Target, an HTH HARE-type domain-containing protein from Eubacteriales (possibly a single domain of it): MSEFDQFLDIQREIAEATLKIIDKYKGEEAPKKQRTYKLNLVEDILRSAGKPLHISEIIEIAERRFNVTLERDSIVSALVKKVKVGQKFIRTAPNTFSLKKGDGHD

Starting antibody Fv: VH: QVQLVESGGGVVQPGRSLRLSCAASGFTFSKYAMHWVRQAPGKGLEWVAVMSSDGSNTDYVDSVKGRFTISRDNSKNTLYLQMNRLRAEDTAVYYCARIIFGLKGSEDDDDDDLKDVWGQGTTVTVSS VL: DIQMTQSPSSLSASVGDRVTITCRASQGISDDLGWYQQKPGKAPKRLIYAASSLASGVPSRFSGSGSGTEFTLTISSVQPEDFVTYYCLQLYSNPFTFGGGTKVEIK

Backbone model:
């Protein structure tokens, strides 16, 4: 493989990484910021529901009412982290979440 | 105590623009998704648009997509509807609303956080 | 889009009558239906959410029933202030859609 071929391979990898970054900013923001927006939507859904919801219901409502696709493993992981630190959410049953009572004002 | 007040309606020619405002008070505006609903004279209600609590998600009825933009400023407790390329069919009273979808088995419907709130409406007339 | 077919478009009743209004959805919407009342020149007011749950502050003469595709609002004994217009709203999926409305008129 020539040095020029190696150079082109590296440039292709850089371009592909750049396109992934651009796609994240245009369609999905940086992973942490995007997770914050998706957790805010889960909060909206739970607040509107007024009761605990199973993760499958949360995902379905996000799609039907907001045209947002929530990846189950990603959103469950994010919710579990918030539950562990006592922020905004509680787990009331397996894969079932509600808003933490008394979460009116920080 | 909980209140929504729309403004910015008026009479405009087809093809022109208007921006509606909705001032919220008496609740934590930044925690709620917000809606626009309209009603043409002598006609029924039509849902127009929704914006999520942090402004990151929106949707519209097909007839206004590409012409209307919903936005919010949570620091000013205000919802907006930018209406471009107005048509005669857009003539209506425009309501700002906090619509709580509510599901069967909700725990407490006496909670102010679970009540619908509607403004008085602002009138938009598109006439040549 | 989910079409909501509301019937009748108008009806006449006397004070004390039982009034029934129906909405039919073009596809299943579970229990995600609200009933709204609108007085002339006023914003809509929610009466019923989740098909059958009475909203806070709404008189007990109002009740809702149904699920899936067929829904009913009932006023058990209509009062003078009830001779106004009623709408159903599906909140199942975007775009959200109202029924065409039912005007309840005094006989």
């Amino acid at each position: 493989m020539s040095e020029f071929d190696q150079f082109l391979d590296i440039q292709r990898e850089i371009a592909e990484a750049t396109l992934k970054i651009i796609d994240k900013y245009k369609g999905e923001e940086a992973p942490k910021k995007q997770r914050t927006y998706k957790l805010n939507l889960v909060e909206d859904i739970l607040r509107s529901a007024g009761k605990p919801l199973h993760i499958s219901e949360i995902i379905e409502i996000a799609e039907r009412r907001f045209n947002v696709t929530l990846e189950r493993d990603s959103i469950v992981s994010a919710l579990v982290k918030k539950v562990k630190v006592g922020q905004k959410f509680i787990r009331t049953a397996p894969n079932t979440f509600s808003l933490k009572k008394g979460d009116g004002h920080d | 105590q909980v209140q929504l007040v729309e403004s910015g309606g008026g009479v405009v020619q087809p093809g022109r623009s208007l921006r509606l405002s909705c001032a919220a008070s008496g609740f934590t505006f930044s925690k709620y998704a917000m809606h626009w609903v309209r009603q043409a004279p002598g006609k029924g209600l039509e849902w127009v648009a929704v914006m999520s609590s942090d402004g990151s998600n929106t949707d519209y009825v097909d007839s206004v997509k590409g012409r209307f933009t919903i936005s919010r400023d949570n620091s000013k407790n205000t919802l907006y509807l930018q209406m471009n390329r107005l048509r005669a069919e857009d003539t209506a009273v425009y309501y700002c609303a906090r619509i709580i979808f509510g599901l069967k088995g909700s725990e407490d419907d006496d909670d102010d956080d679970l009540k619908d709130v509607w403004g008085q409406g602002t009138t938009v007339t598109v006439s040549s | 889009d989910i079409q909501m077919t509301q019937s009748p478009s108008s009806l006449s009743a006397s004070v004390g009558d039982r009034v029934t209004i129906t909405c039919r959805a073009s596809q299943g919407i579970s229990d995600d239906l609200g009933w709204y009342q609108q007085k002339p020149g006023k914003a809509p007011k929610r009466l019923i959410y989740a098909a059958s749950s009475l909203a806070s502050g709404v008189p007990s003469r109002f009740s809702g029933s149904g699920s899936g595709t067929e829904f009913t609002l009932t006023i058990s004994s209509v009062q003078p202030e009830d001779f106004v217009t009623y709408y159903c709203l599906q909140l199942y999926s975007n775009p959200f859609t109202f029924g065409g409305g039912t005007k309840v008129e005094i006989k």

The site comprised two helical stretches of the target, Tyr37 to Ala49 and Glu60 to Phe66, and their adjoining loops. Antibody residues are marked VH or VL and numbered sequentially along each chain; unmarked residues belong to the target. All structures and outcomes were predicted computationally, and none was tested experimentally. Each trial was compared with the parent sequence, the best design up to that point.

The first trial combined VH F101Y and L103F in CDR-H3. VH Phe101 had a backbone hydrogen bond to Ser48, and VH Leu103 rested against Ala49 and Lys51. The variant ranked far worse. Both new rings found contacts, but hydrogen bonds to Ser48, Lys51 and Asn67 disappeared, suggesting that the added bulk displaced the loop.

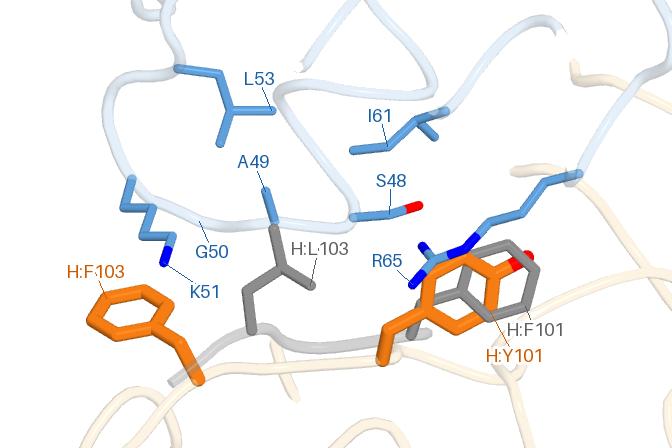
VH F101Y and L103F near target Ser48, Ala49, Lys51 and Arg65, with old side chains gray, new ones orange and target residues blue. Dashes in these pictures mark polar contacts in a single prediction; the description keeps to bonds found in a majority of the models.

VH S106D and VL L91F replaced a serine hydrogen-bonded to the Ala49 backbone and a leucine whose backbone bonded to Arg65. Computed binding fell sharply. No reliable pose emerged, so neither the charge nor the ring could be singled out.

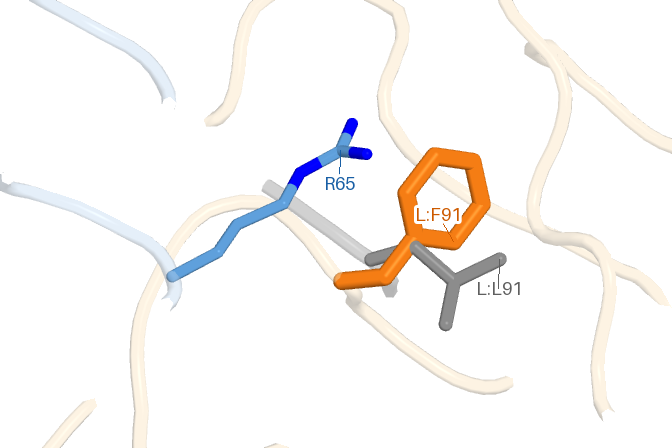
VL L91F beside target Arg65.

Next came VH S53Q, VH G105Y and VL F96L. VH Ser53 bonded to Asp44 through both backbone and side chain, VH Gly105 grazed Lys51, and VL Phe96 lay against Arg65. The variant scored far below the parent sequence and could not be placed with confidence. Glutamine may have been too long for the serine's close fit.

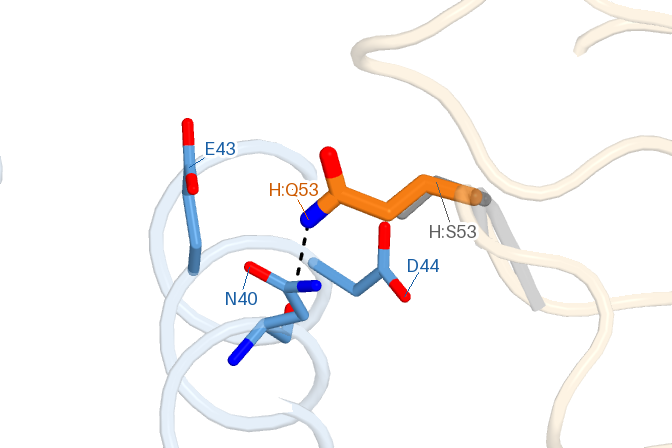
VH S53Q near target Asn40, Glu43 and Asp44.

VH G102L altered a glycine that shared a backbone hydrogen bond with Ser48. The predicted effect was positive, and the substitution was carried forward. Leucine only brushed Ser48, Ala49 and Gly50, so direct contacts did not explain the gain; replacing glycine may have restrained the loop.

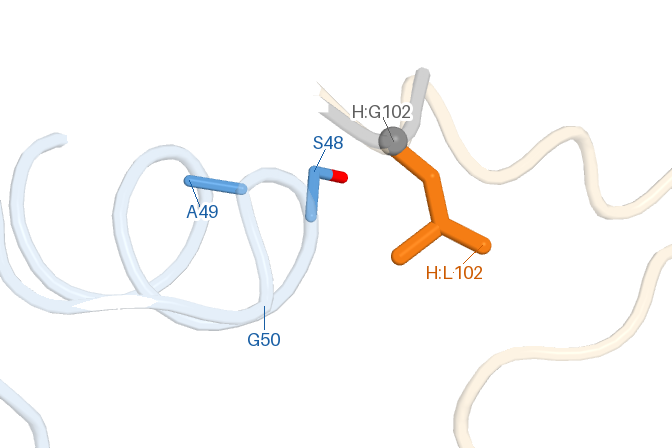
VH G102L beside target Ser48, Ala49 and Gly50.

The fifth trial made VH N57R, VH G105Q and VL D32M. VH Asn57 lightly touched Leu41, Phe66 and Val68, VH Gly105 skimmed Lys51, and VL Asp32 formed salt bridges with Arg64 and Arg65. This design was inferior by the score. The new arginine leaned on Val68 and glutamine added little, while neutral methionine gave up the salt bridges, a plausible source of the loss.

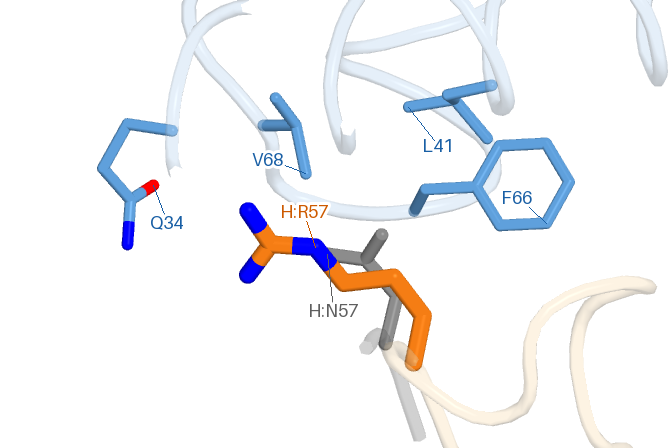
VH N57R near target Leu41, Phe66 and Val68.

VH F101M, L102A and E107P were then tried together. VH Phe101 now lay against Arg65, VH Leu102 was marginally in contact with Ser48 to Gly50, and VH Glu107 with Gly50. Computed binding rose greatly, and all three were kept. Methionine contacted Arg65 and Phe66 and bonded to Arg65 through its backbone, alanine remained peripheral, and proline settled against Gly50. VH Ser106 regained its bond to Ala49, while VH Leu103 lost one there. A flexible hydrophobic side chain and a stiffer loop may both have helped, but their contributions were not separated.

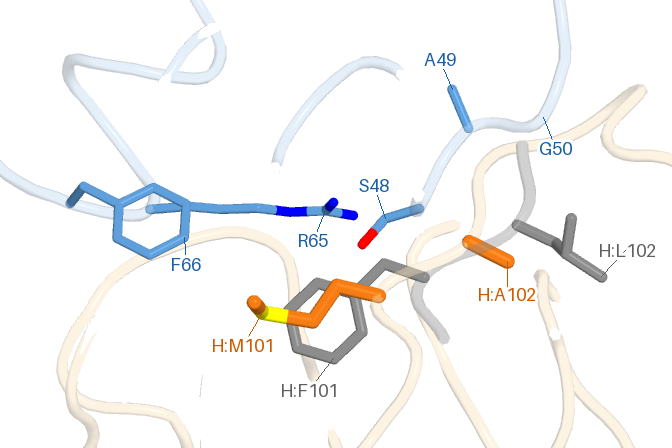
VH F101M and L102A near target Ser48, Arg65 and Phe66.

VH A33V and N57I changed an alanine with no stable target contact and an asparagine at the fringe of Leu41 and Val68. The pair ranked better and entered the parent sequence. Valine met Asp44 and Phe66, and isoleucine nestled among Tyr37, Leu41, Phe66 and Val68. Together, the branched side chains probably covered this largely hydrophobic patch more fully.

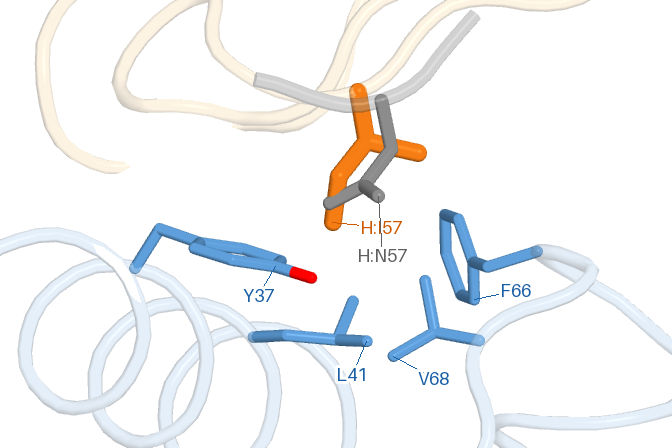
VH N57I among target Tyr37, Leu41, Phe66 and Val68.

VH S52A removed a hydroxyl from a residue only just reaching Asp44. The score was essentially unchanged, and the parent sequence stood. Alanine made the same faint contact, suggesting that the hydroxyl was dispensable.

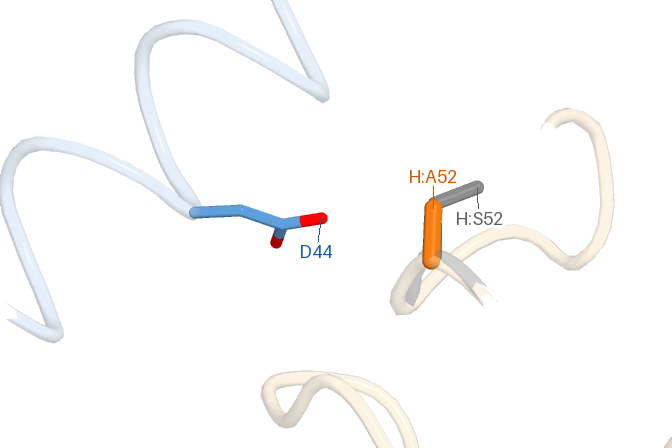
VH S52A beside target Asp44.

The ninth trial introduced VH S53K, M101F and D113E. VH Ser53 bonded to Asp44, VH Met101 contacted Arg65 and Phe66, and VH Asp113 had no lasting contact. The predicted effect was strongly negative. Lysine gained a salt bridge to Glu43 but lost the side-chain hydrogen bond to Asp44 and sat near the like-charged Arg47. Phenylalanine kept methionine's partners, glutamate grazed Arg47, and VH Leu103 left Ile61. The new ion pair apparently could not offset the disturbance.

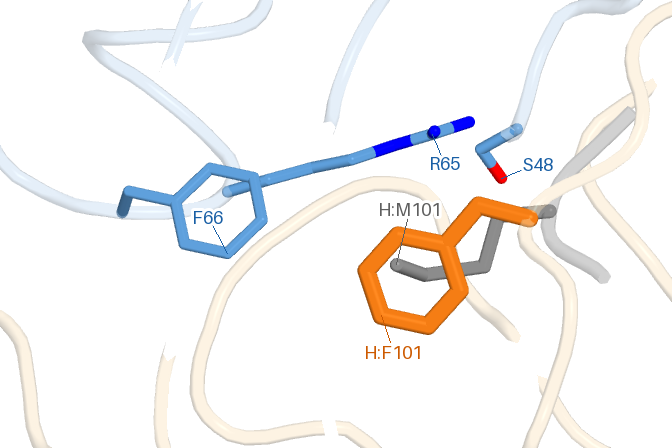
VH M101F near target Ser48, Arg65 and Phe66.

VH V33F, VH D113R and VL Y92D followed. VH Val33 touched Asp44 and Phe66, VH Asp113 lacked a steady partner, and VL Tyr92 lay along Arg64 with a backbone bond to it. The result ranked far below the parent sequence. Aspartate added a salt bridge to Arg64 and arginine reached target Asp106, but VH Ser53 lost its backbone bond to Asp44 and VH Asp59 its bond to Asn67. Phenylalanine, occupying valine's place, may have crowded CDR-H2.

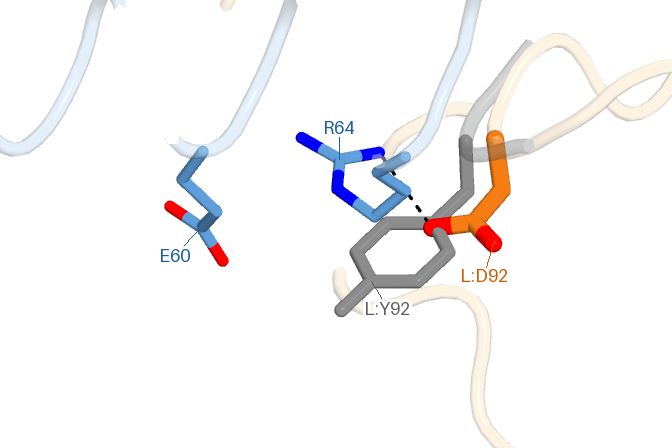
VL Y92D near target Glu60 and Arg64.

VH Y32K, K104H and G105L affected a tyrosine resting on Arg47, a lysine whose backbone bonded to Lys51, and a glycine at the edge of Lys51. Computed binding dropped steeply. The new lysine found no stable partner, histidine touched Lys51 without the bond, and leucine made little contact. CDR-H3 also lost contacts with Ala49, Gly50 and Phe66, which probably outweighed a salt bridge gained between VH Lys31 and Glu43.

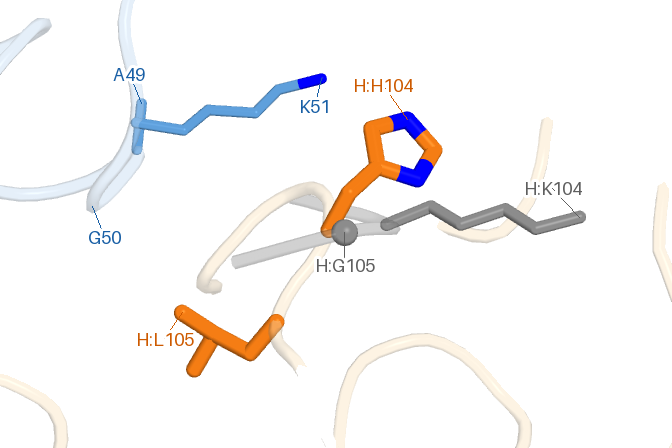
VH K104H and G105L near target Ala49, Gly50 and Lys51.

The twelfth trial combined VH D113S with VL N94S and F96K. VH Asp113 made no steady contact, VL Asn94 bonded to the backbones of Arg64 and Arg65, and VL Phe96 lay against Arg65. The variant scored level with the parent sequence and was not adopted. VL Ser94 kept only the Arg64 bond, while VL Lys96 bonded to the Arg65 backbone, perhaps compensating.

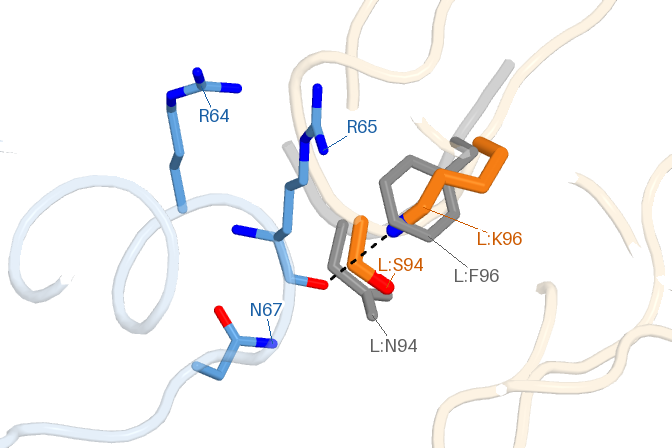
VL N94S and F96K near target Arg64, Arg65 and Asn67.

VH T28V replaced a CDR-H1 threonine that made no consistent target contact. The predicted effect was negligible, and threonine was retained. Valine, similar in shape, likewise found no partner.

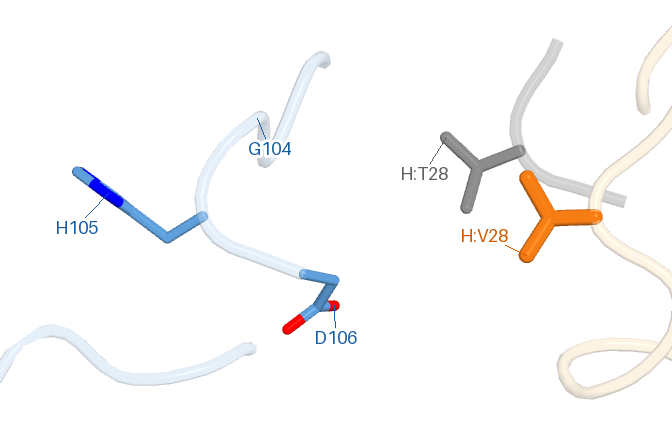
VH T28V near target Gly104, His105 and Asp106.

VH S53R, I57T and I100L changed the serine bonded to Asp44, the isoleucine in the hydrophobic patch, and an isoleucine skirting Ser48. The design was markedly inferior by the score. Its pose was uncertain, although arginine could have crowded Asp44 and the smaller, polar threonine would probably have covered the patch less well.

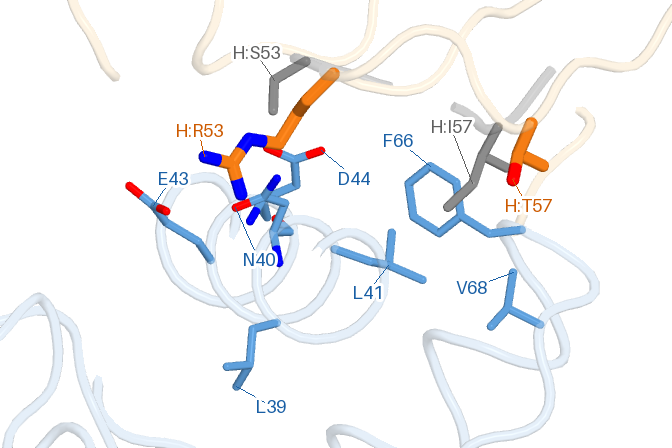
VH S53R and I57T, overlaid on the parent pose, near target Leu41, Asp44, Phe66 and Val68.

VH T28V was next paired with VL D32R, which replaced the aspartate bridging Arg64 and Arg65. The variant ranked far worse and had no dependable pose. Since VH T28V alone had been neutral, the charge reversal was the likely cause, setting an arginine against two others.

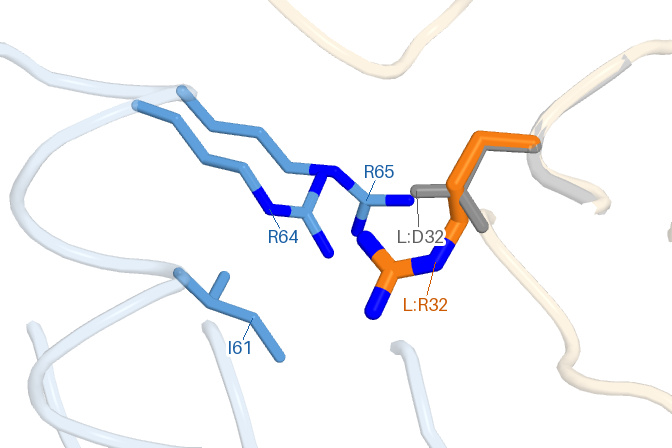
VL D32R, overlaid on the parent pose, near target Ile61, Arg64 and Arg65.

Another trial made VH S106R, VH P107L and VL Y92F, at residues contacting the Ala49 backbone, Gly50 and Arg64, respectively. Computed binding stayed about the same, and none was kept. Arginine bonded to the Ser48 backbone and leucine formed a backbone bond with Gly50, apparently trading one set of loop contacts for another. Phenylalanine preserved the Arg64 contacts without tyrosine's hydroxyl.

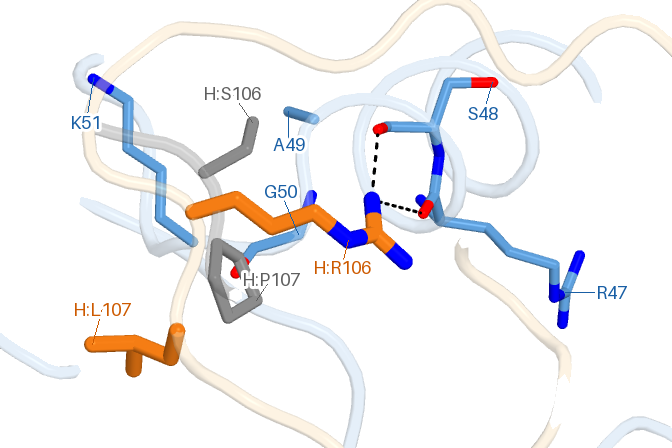
VH S106R and P107L near target Ser48, Ala49 and Gly50.

The best design carried VH A33V, N57I, F101M, G102A and E107P, with VL unchanged. It ranked far better than the start, and its interface was predicted with confidence.

Final sequence: VH: QVQLVESGGGVVQPGRSLRLSCAASGFTFSKYVMHWVRQAPGKGLEWVAVMSSDGSITDYVDSVKGRFTISRDNSKNTLYLQMNRLRAEDTAVYYCARIIMALKGSPDDDDDDLKDVWGQGTTVTVSS VL: DIQMTQSPSSLSASVGDRVTITCRASQGISDDLGWYQQKPGKAPKRLIYAASSLASGVPSRFSGSGSGTEFTLTISSVQPEDFVTYYCLQLYSNPFTFGGGTKVEIK

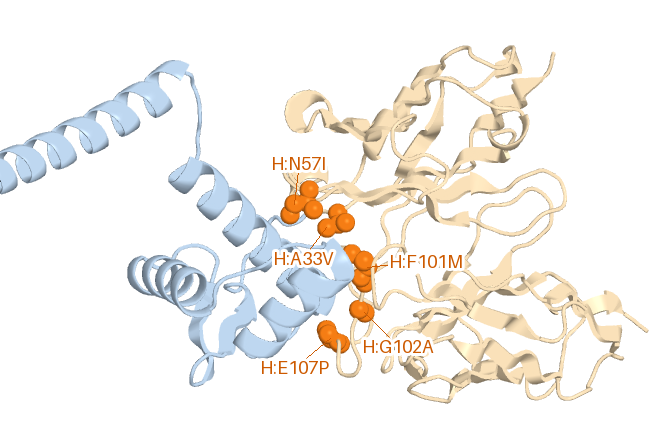
The final complex, with the target pale blue, the antibody pale orange and side chains differing from the start as orange spheres.

Overall, the predictions favored medium-sized hydrophobic side chains around Phe66: valine at VH 33, isoleucine at VH 57 and methionine at VH 101. Along Ser48 to Lys51, they favored alanine or leucine over glycine at VH 102, with VH Leu103 and the backbone bond from VH Lys104 retained; VH 106 and 107 accepted alternatives. The polar anchors were VH Ser53 at Asp44 and the acidic VL Asp32 at Arg64 and Arg65, supported by backbone bonds from CDR-L3.

The clearest thing to avoid was positive charge at VL 32. Long side chains at VH 53, bulky rings at VH 33, VH 103 or VL 91, and loss of VH Tyr32 beside Arg47 were also disfavored, although each was tested only alongside other substitutions. New salt bridges did not rescue designs that lost existing hydrogen bonds and close packing.